Q: What is the target, and where does the binder sit?

A: It is a RelE family toxin from a toxin-antitoxin system of Eubacteriales, possibly just one domain of the protein. The binder, a 64-residue miniprotein, lies across a mostly helical face that mixes hydrophobic and charged side chains. The structures and effects described here come from a prediction model and may not reflect real binding.

Q: Here are the starting sequences.

Target: MYNIIFYEGKDGSSGVADLLKELREKADTSKDAKINFCKIVAYLDLLSERGTAMGEPVLKYLGDGIWELRPLRNRILFASYQEDGFIILHHFIKKTQKTPAREIRRAKANLRDFEKRNGG

Binder: EDILYFDDIEELKAFIKAGEVVLKLDPKKFKNFIAGSFFKTNEDYKKAIEEFLKLAKKELKKRQ

Modelled complex:
């Protein structure tokens, strides 16, 4: 089993964790939010259980140590962390077939910041 | 709509399989997973996954 860690910026904010909290709060009153929340969480739990061996279409390697988890229209960028975990770096909604370079750059920047502040 | 958008039928099948695997997870692992941060109980989490699977399977049947 792999540990799932959410990237937190210097101010303690986490874009992905904050998104999930918002979706969970809305899930009691919105079917769409409930489904969206559940699909993201299911893929994260599966990542924790199985790691990257799941392969496409559940996840895809993007290069430079960055992976993409693909819960329907959501895309979650992550990297390996130590031998037994993953760091969740960034989230975006798919608008195009190819992952935009800006999203990959954001994930890489978050990874570097995380490694700098956490002994990486 | 946006939450049920699928690029292709293989993504839909993979999503259904993922949900079924999650339903088989050991409830004790709930505290070690993301779900433990966001659901009050394992039953709430499982119920939400079951609702999602029902919708996804309905969509799969429509496409086949």
């Amino acid at each position: 089993m792999y540990n799932i860690i959410f990237y937190e910026g210097k101010d303690g904010s986490s874009g992905v964790a904050d998104l999930l909290k918002e979706l969970r709060e809305k899930a009691d009153t919105s079917k769409d939010a409930k489904i969206n929340f559940c699909k993201i969480v299911a893929y994260l739990d599966l990542l924790s259980e199985r790691g990257t061996a799941m392969g496409e279409p559940v996840l895809k390697y993007l290069g430079d140590g960055i992976w993409e988890l693909r819960p329907l229209r959501n895309r979650i960028l992550f990297a390996s962390y130590q031998e037994d975990g993953f760091i969740i770096l960034h989230h975006f909604i798919k608008k195009t077939q190819k992952t935009p370079a800006r999203e990959i750059r954001r994930a890489k920047a978050n990874l570097r910041d995380f490694e700098k502040r956490n002994g990486g | 709509e946006d939450i049920l958008y699928f690029d292709d039928i293989e993504e839909l099948k993979a999503f259904i399989k993922a949900g079924e695997v999650v339903l088989k997870l050991d409830p004790k692992k709930f505290k070690n997973f993301i779900a433990g941060s966001f659901f009050k109980t394992n039953e709430d989490y499982k119920k939400a996954i079951e609702e999602f699977l029902k919708l996804a399977k309905k969509e799969l049947k429509k496409r086949q």

Which residues meet at the outset?

A: Binder helix 1 lies against the target's K39, Y43, L46 and L72, while helix 3 reaches the target's I4, L20 and F37. Helix 4 covers the target's I35, C38 and V41. Around the edge, acidic binder residues pair with the target's K34, R70, R73, R75 and K94. Each mutant is compared with the parent sequence, meaning the best design so far.

Q: Should V22Y+F33T+E51Y bind worse than the parent sequence?

A: Yes, it is predicted to bind worse, and it has no reliable pose. In the parent sequence, V22 rests on the target's A42, F33 lies against the target's D45 and S48, and E51 forms a salt bridge with the target's K34. Tyrosine may crowd the first spot, threonine offers less surface at the second, and the third loses its charge. The effects cannot be separated, and none of these mutations is kept.

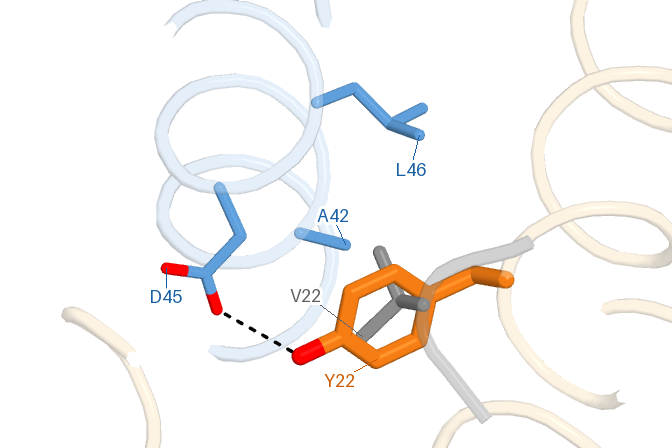
V22Y is shown near target A42, D45 and L46, with the old side chain gray, the new one orange and target residues blue. In every panel, a dashed line is a polar contact in that particular model; only those that persist from model to model count as bonds in the text.

Q: Does binding rise after F39V+F52D?

A: No, predicted binding falls, again without a dependable pose. Binder F39 in a loop touches the target's R24 and F37, and F52 in helix 4 sits against the target's I35, K39 and L72. Shrinking one ring and replacing the other with a charge probably weakens hydrophobic packing, though either could be responsible. The parent sequence stays.

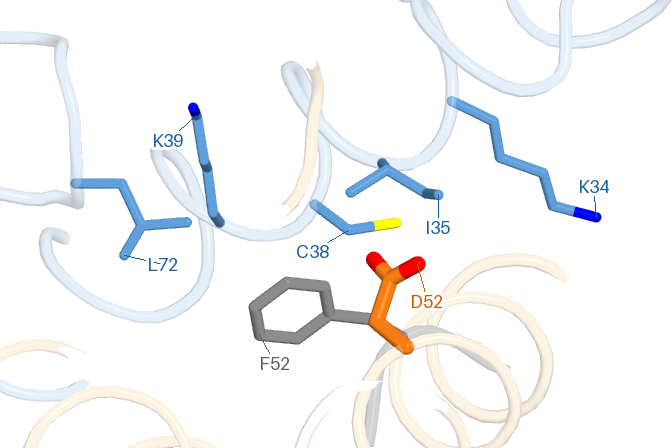
F52D is overlaid on the earlier pose, near target I35, K39 and L72.

Q: Does E11D+F52W hold the target more tightly?

A: Seemingly yes, its predicted grip tightens. In helix 1, D11 keeps the glutamate's salt bridges to the target's R70 and R75 and adds one to K94. The larger W52 trades the phenylalanine's contacts for the target's C38. Elsewhere, the backbone of binder A35 gains a hydrogen bond to the target's D45, while binder F15 and F38 lose some packing. Neither mutation can claim the gain alone, and both enter the parent sequence.

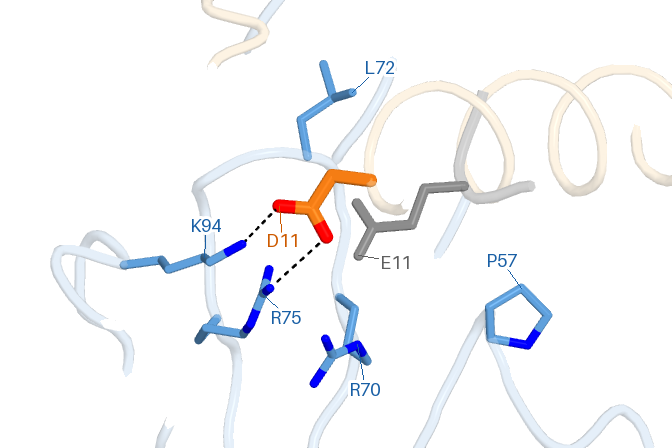
E11D is shown with target R70, R75 and K94.

Q: Would F39R be a weaker binder than this parent sequence?

A: Yes, the prediction is weaker. Binder F39 now packs against the target's C38, whereas arginine only grazes the target's R24 and F37. Binder I34 also loses its contact with the target's V41 and its backbone hydrogen bond to D45. A flexible, positive side chain is plausibly a poor substitute for a ring here, especially near a target arginine. It is dropped.

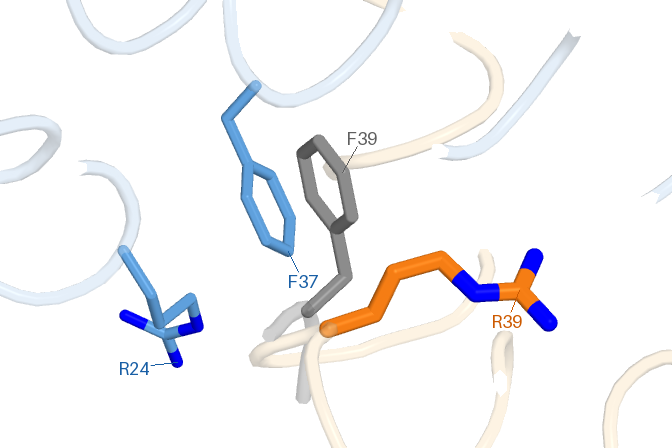
F39R is shown near target R24 and F37, with the old binder overlaid on the new pose.

Q: Is there a rise in binding with F38H?

A: No, predicted binding falls sharply, and the model finds no convincing placement. Binder F38 in helix 3 lies against the target's R24 and F37. Histidine is also a flat ring, but smaller and more polar, which suggests that this spot depends on hydrophobic surface. Phenylalanine stays.

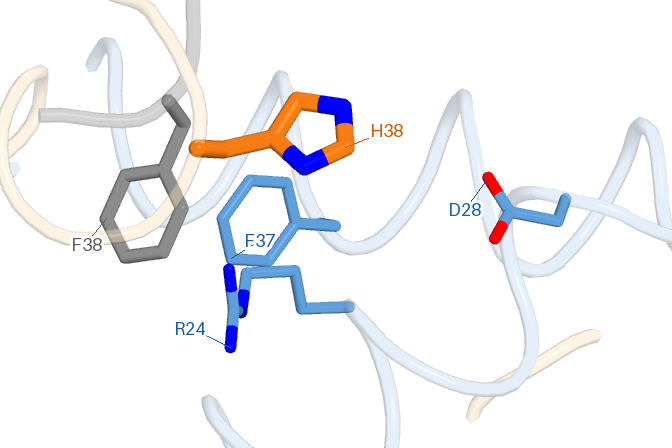
F38H is shown with target R24, D28 and F37.

Q: Does F39Y give a tighter grip?

A: Seemingly yes, by a large predicted margin. The ring moves from the target's C38 to the target's F37. Binder A48 now packs on the target's C38, and binder F15 and E51 regain the target's Y43 and K34 respectively, although binder F6 and D8 lose contacts. Unlike arginine, tyrosine keeps an aromatic face for the target's ring, which may help the neighboring helices settle. No hydrogen bond from its hydroxyl appears to explain the gain. Y39 joins the parent sequence.

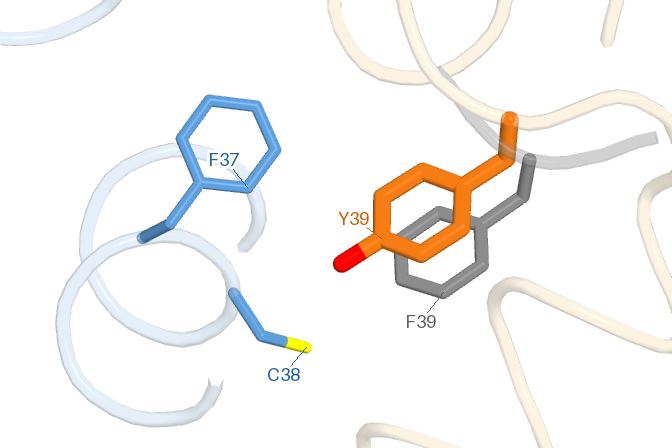
F39Y is shown beside target F37 and C38.

Q: Should we expect E10N to bind worse?

A: Yes, far worse in the prediction. Binder E10 in helix 1 only brushes the target's P57, and asparagine makes no lasting contact, so the contacts do not explain a drop this large. Asparagine is less suited to helices and removes a negative charge, but these are only possible causes. E10 is retained.

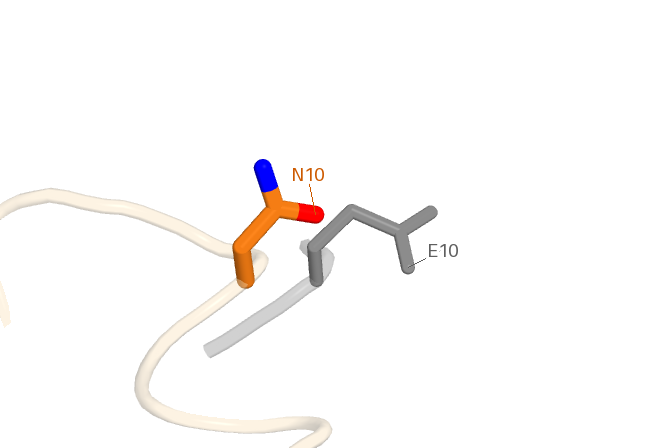
E10N is shown with no target residue close enough to draw.

Q: Does A48L raise binding?

A: No, computed binding drops steeply. In helix 4, A48 touches the target's C38, and leucine reaches both that residue and the target's K34. However, the salt bridges from binder E51 to target K34 and binder D7 to target K94 disappear, even as binder D11 gains others. The likely lesson is that this helix lies close to the target and extra bulk disturbs its fit. Alanine stays.

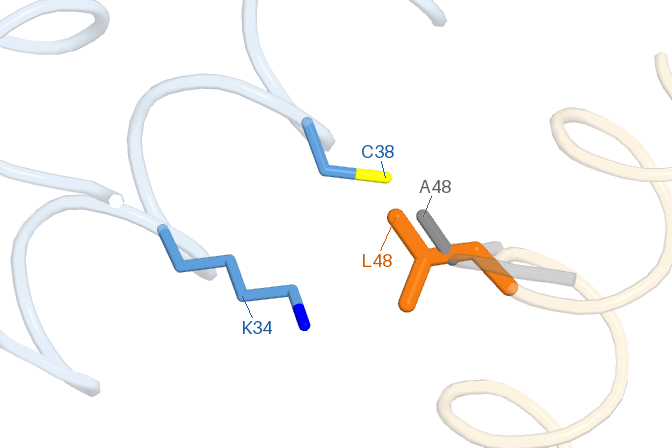
A48L is shown with target K34 and C38.

Q: Does the F15L mutant hold on more firmly?

A: Seemingly yes, the modelled hold is firmer. Leucine in helix 1 keeps the ring's contacts with the target's K39, Y43 and L72, and adds a hydrogen bond to Y43 involving the backbone. Binder D11 also picks up the target's R70, L72 and R75. A smaller hydrophobic side chain may let the helix seat more closely. L15 is carried forward.

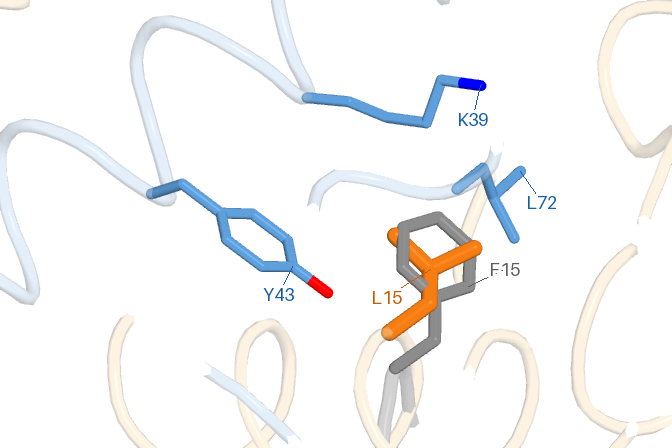
F15L is shown among target K39, Y43 and L72.

Q: Should L15F+A35G bind less well than the parent sequence?

A: Yes, it is expected to bind far less well. Restoring phenylalanine keeps the same packing partners but loses the hydrogen bond to the target's Y43, and binder D11 lets go of the target's L72, R75 and K94. G35 retains the backbone bond to the target's D45, though glycine may loosen helix 3. The result agrees with a preference for leucine at position 15, but the glycine's share is unknown. Both are discarded.

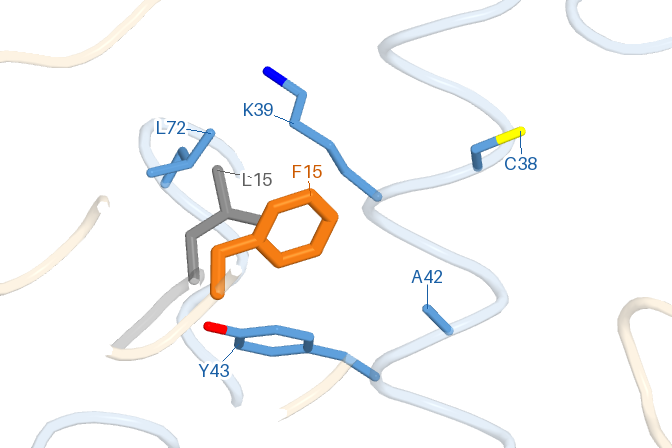
L15F is shown with target K39, Y43 and L72.

Q: Does binding go up with I3P?

A: Yes, predicted binding rises. In the binder's opening loop, proline keeps isoleucine's packing on the target's D32 and I35 and the backbone hydrogen bond to K39, and it adds N36. Binder L4 also reaches the target's I35. Proline restricts the backbone, so it may hold this loop in a useful shape. Binder D11 loses the same contacts as in the previous mutant, which suggests they do not decide the outcome. P3 enters the parent sequence.

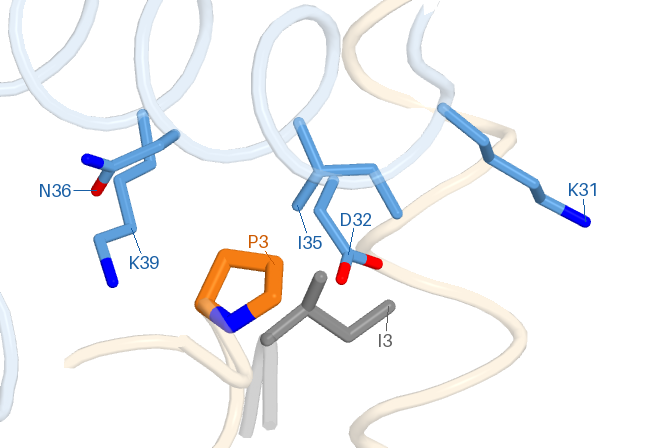
I3P is shown with target D32, I35, N36 and K39.

Q: Is the hold tighter with W52Y?

A: Seemingly not, as the predicted grip stays similar. Binder W52 now covers the target's I35, C38 and K39, and tyrosine keeps C38 and K39. Binder I34 and Y45 also shed a little packing. Either large ring appears adequate here, and tryptophan remains.

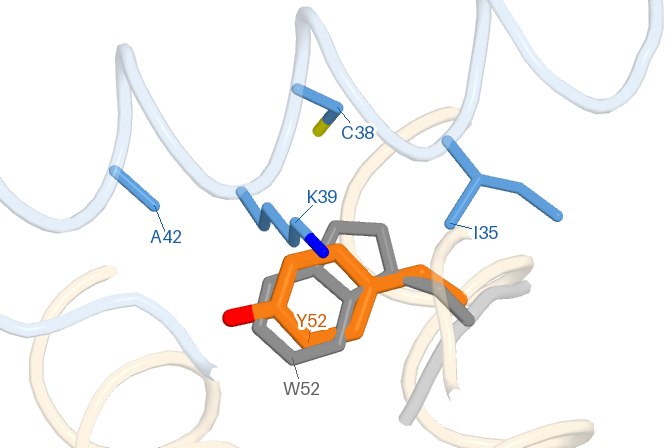
W52Y is shown with target I35, C38 and K39.

Q: Would L25M+F33M+S37R bind worse?

A: No, it should bind better according to the model. In the binder's loops, M25 keeps leucine's contact with the target's E49, and M33 keeps phenylalanine's with the target's M1 and D45. In helix 3, R37 skims the target's I4 and F6, where serine had no stable contact. Binder V21 and K29 gain packing on the target's R50 and M1 respectively. Flexible methionines may adapt well to this edge, but no single mutation can be credited. All three are kept.

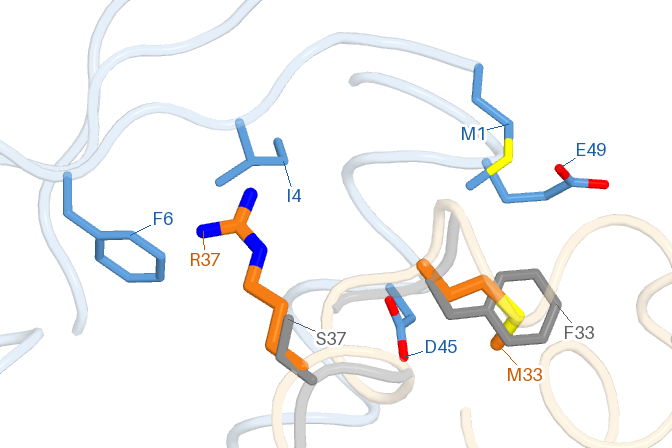
F33M and S37R are shown near target M1, I4, F6 and D45.

Q: Does binding increase after E51A?

A: No, predicted binding stays flat. Binder E51 in helix 4 pairs with the target's K34, and alanine makes no persistent contact. Exposed salt bridges often contribute little because water competes for both charges. This also suggests that losing this bridge is not enough to explain the result for A48L. The parent sequence is unchanged.

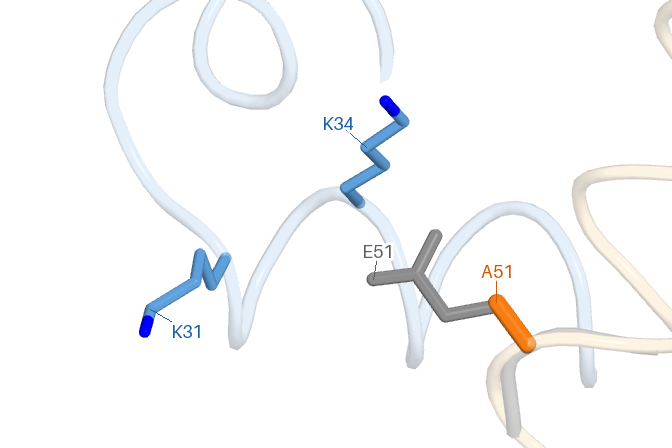
E51A is shown near target K31 and K34.

Q: Does E1Q+F6P+F38Y grip more tightly?

A: Seemingly not, as its predicted grip loosens. Q1 gives up the glutamate's faint contacts with the target's D32 and R73, while P6 packs on the target's L72, which phenylalanine only grazes. Y38 keeps the ring's contacts with the target's L20 and F37 and its backbone bond to R24, adding packing on R24. Meanwhile binder P3 comes away from the target's D32, I35 and N36. A rearranged opening loop could be the cost, but a penalty from the tyrosine cannot be excluded. None is kept.

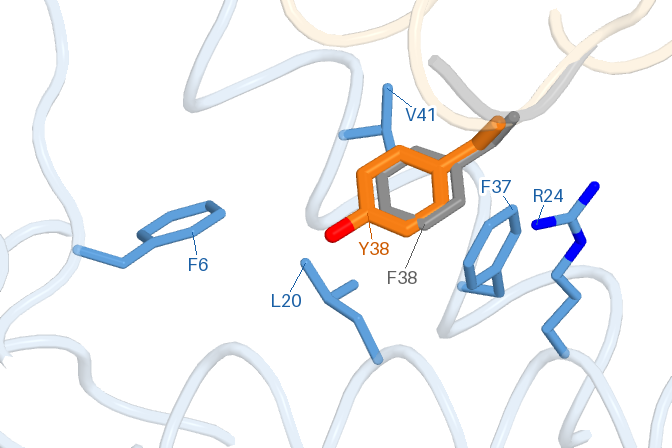
F38Y is shown with target L20, R24 and F37.

Q: Should E1L bind worse than the parent sequence?

A: No, it is predicted to bind about the same. Leucine packs on the target's R73, where glutamate makes only glancing contact with that residue and the target's D32. Binder Y39 also reaches the target's C38. A chain end is often mobile, which may be why the added packing brings no clear benefit. E1 stays.

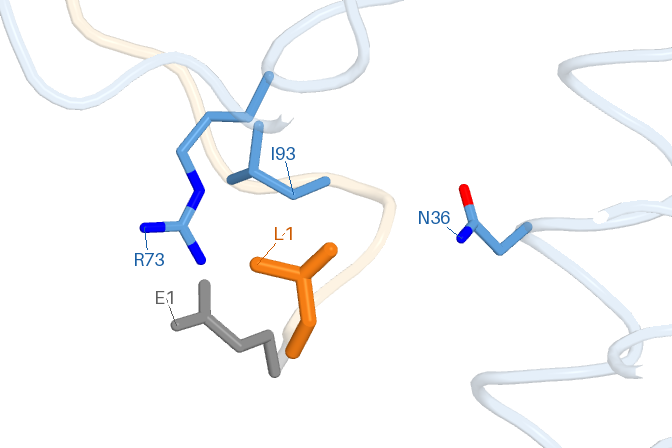
E1L is shown near target N36, R73 and I93.

Q: Which design is best overall?

A: It carries I3P+E11D+F15L+L25M+F33M+S37R+F39Y+F52W. It is predicted to bind far better than the starting design, and its modelled interface is confident.

Final binder: EDPLYFDDIEDLKALIKAGEVVLKMDPKKFKNMIAGRFYKTNEDYKKAIEEWLKLAKKELKKRQ

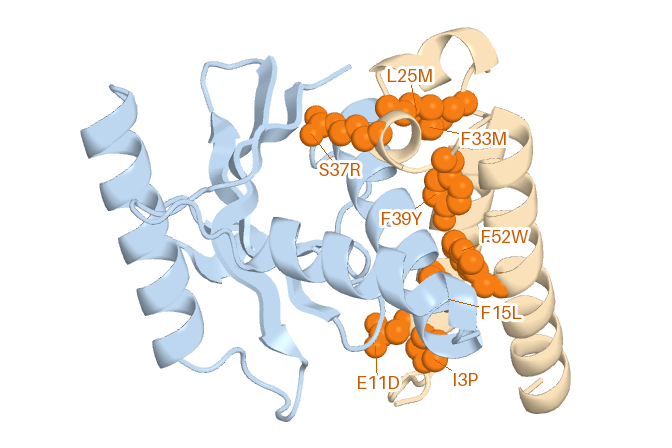
The whole final complex is shown with the target pale blue, the binder pale orange and the side chains that differ from the start as orange spheres.

Q: What does this target want from a binder?

A: The predictions favor well-fitted hydrophobic packing along its helical face. That means phenylalanine at binder position 38 and tyrosine at 39 against the target's F37, leucine at 15 against the target's K39, Y43 and L72, and proline at 3 against the target's I35 and N36. Over the target's C38, they favor a small residue at binder position 48 and a large ring at 52. Binder I34 and Y45 also carry the modelled interface around the target's V41 and D45, though neither is mutated here.

The predictions argue against histidine at binder position 38, arginine at 39, leucine's bulk at 48 and asparagine in place of E10. Binder positions 1 and 51 look tolerant, so an extra contact or salt bridge at the rim is no guarantee of better predicted binding.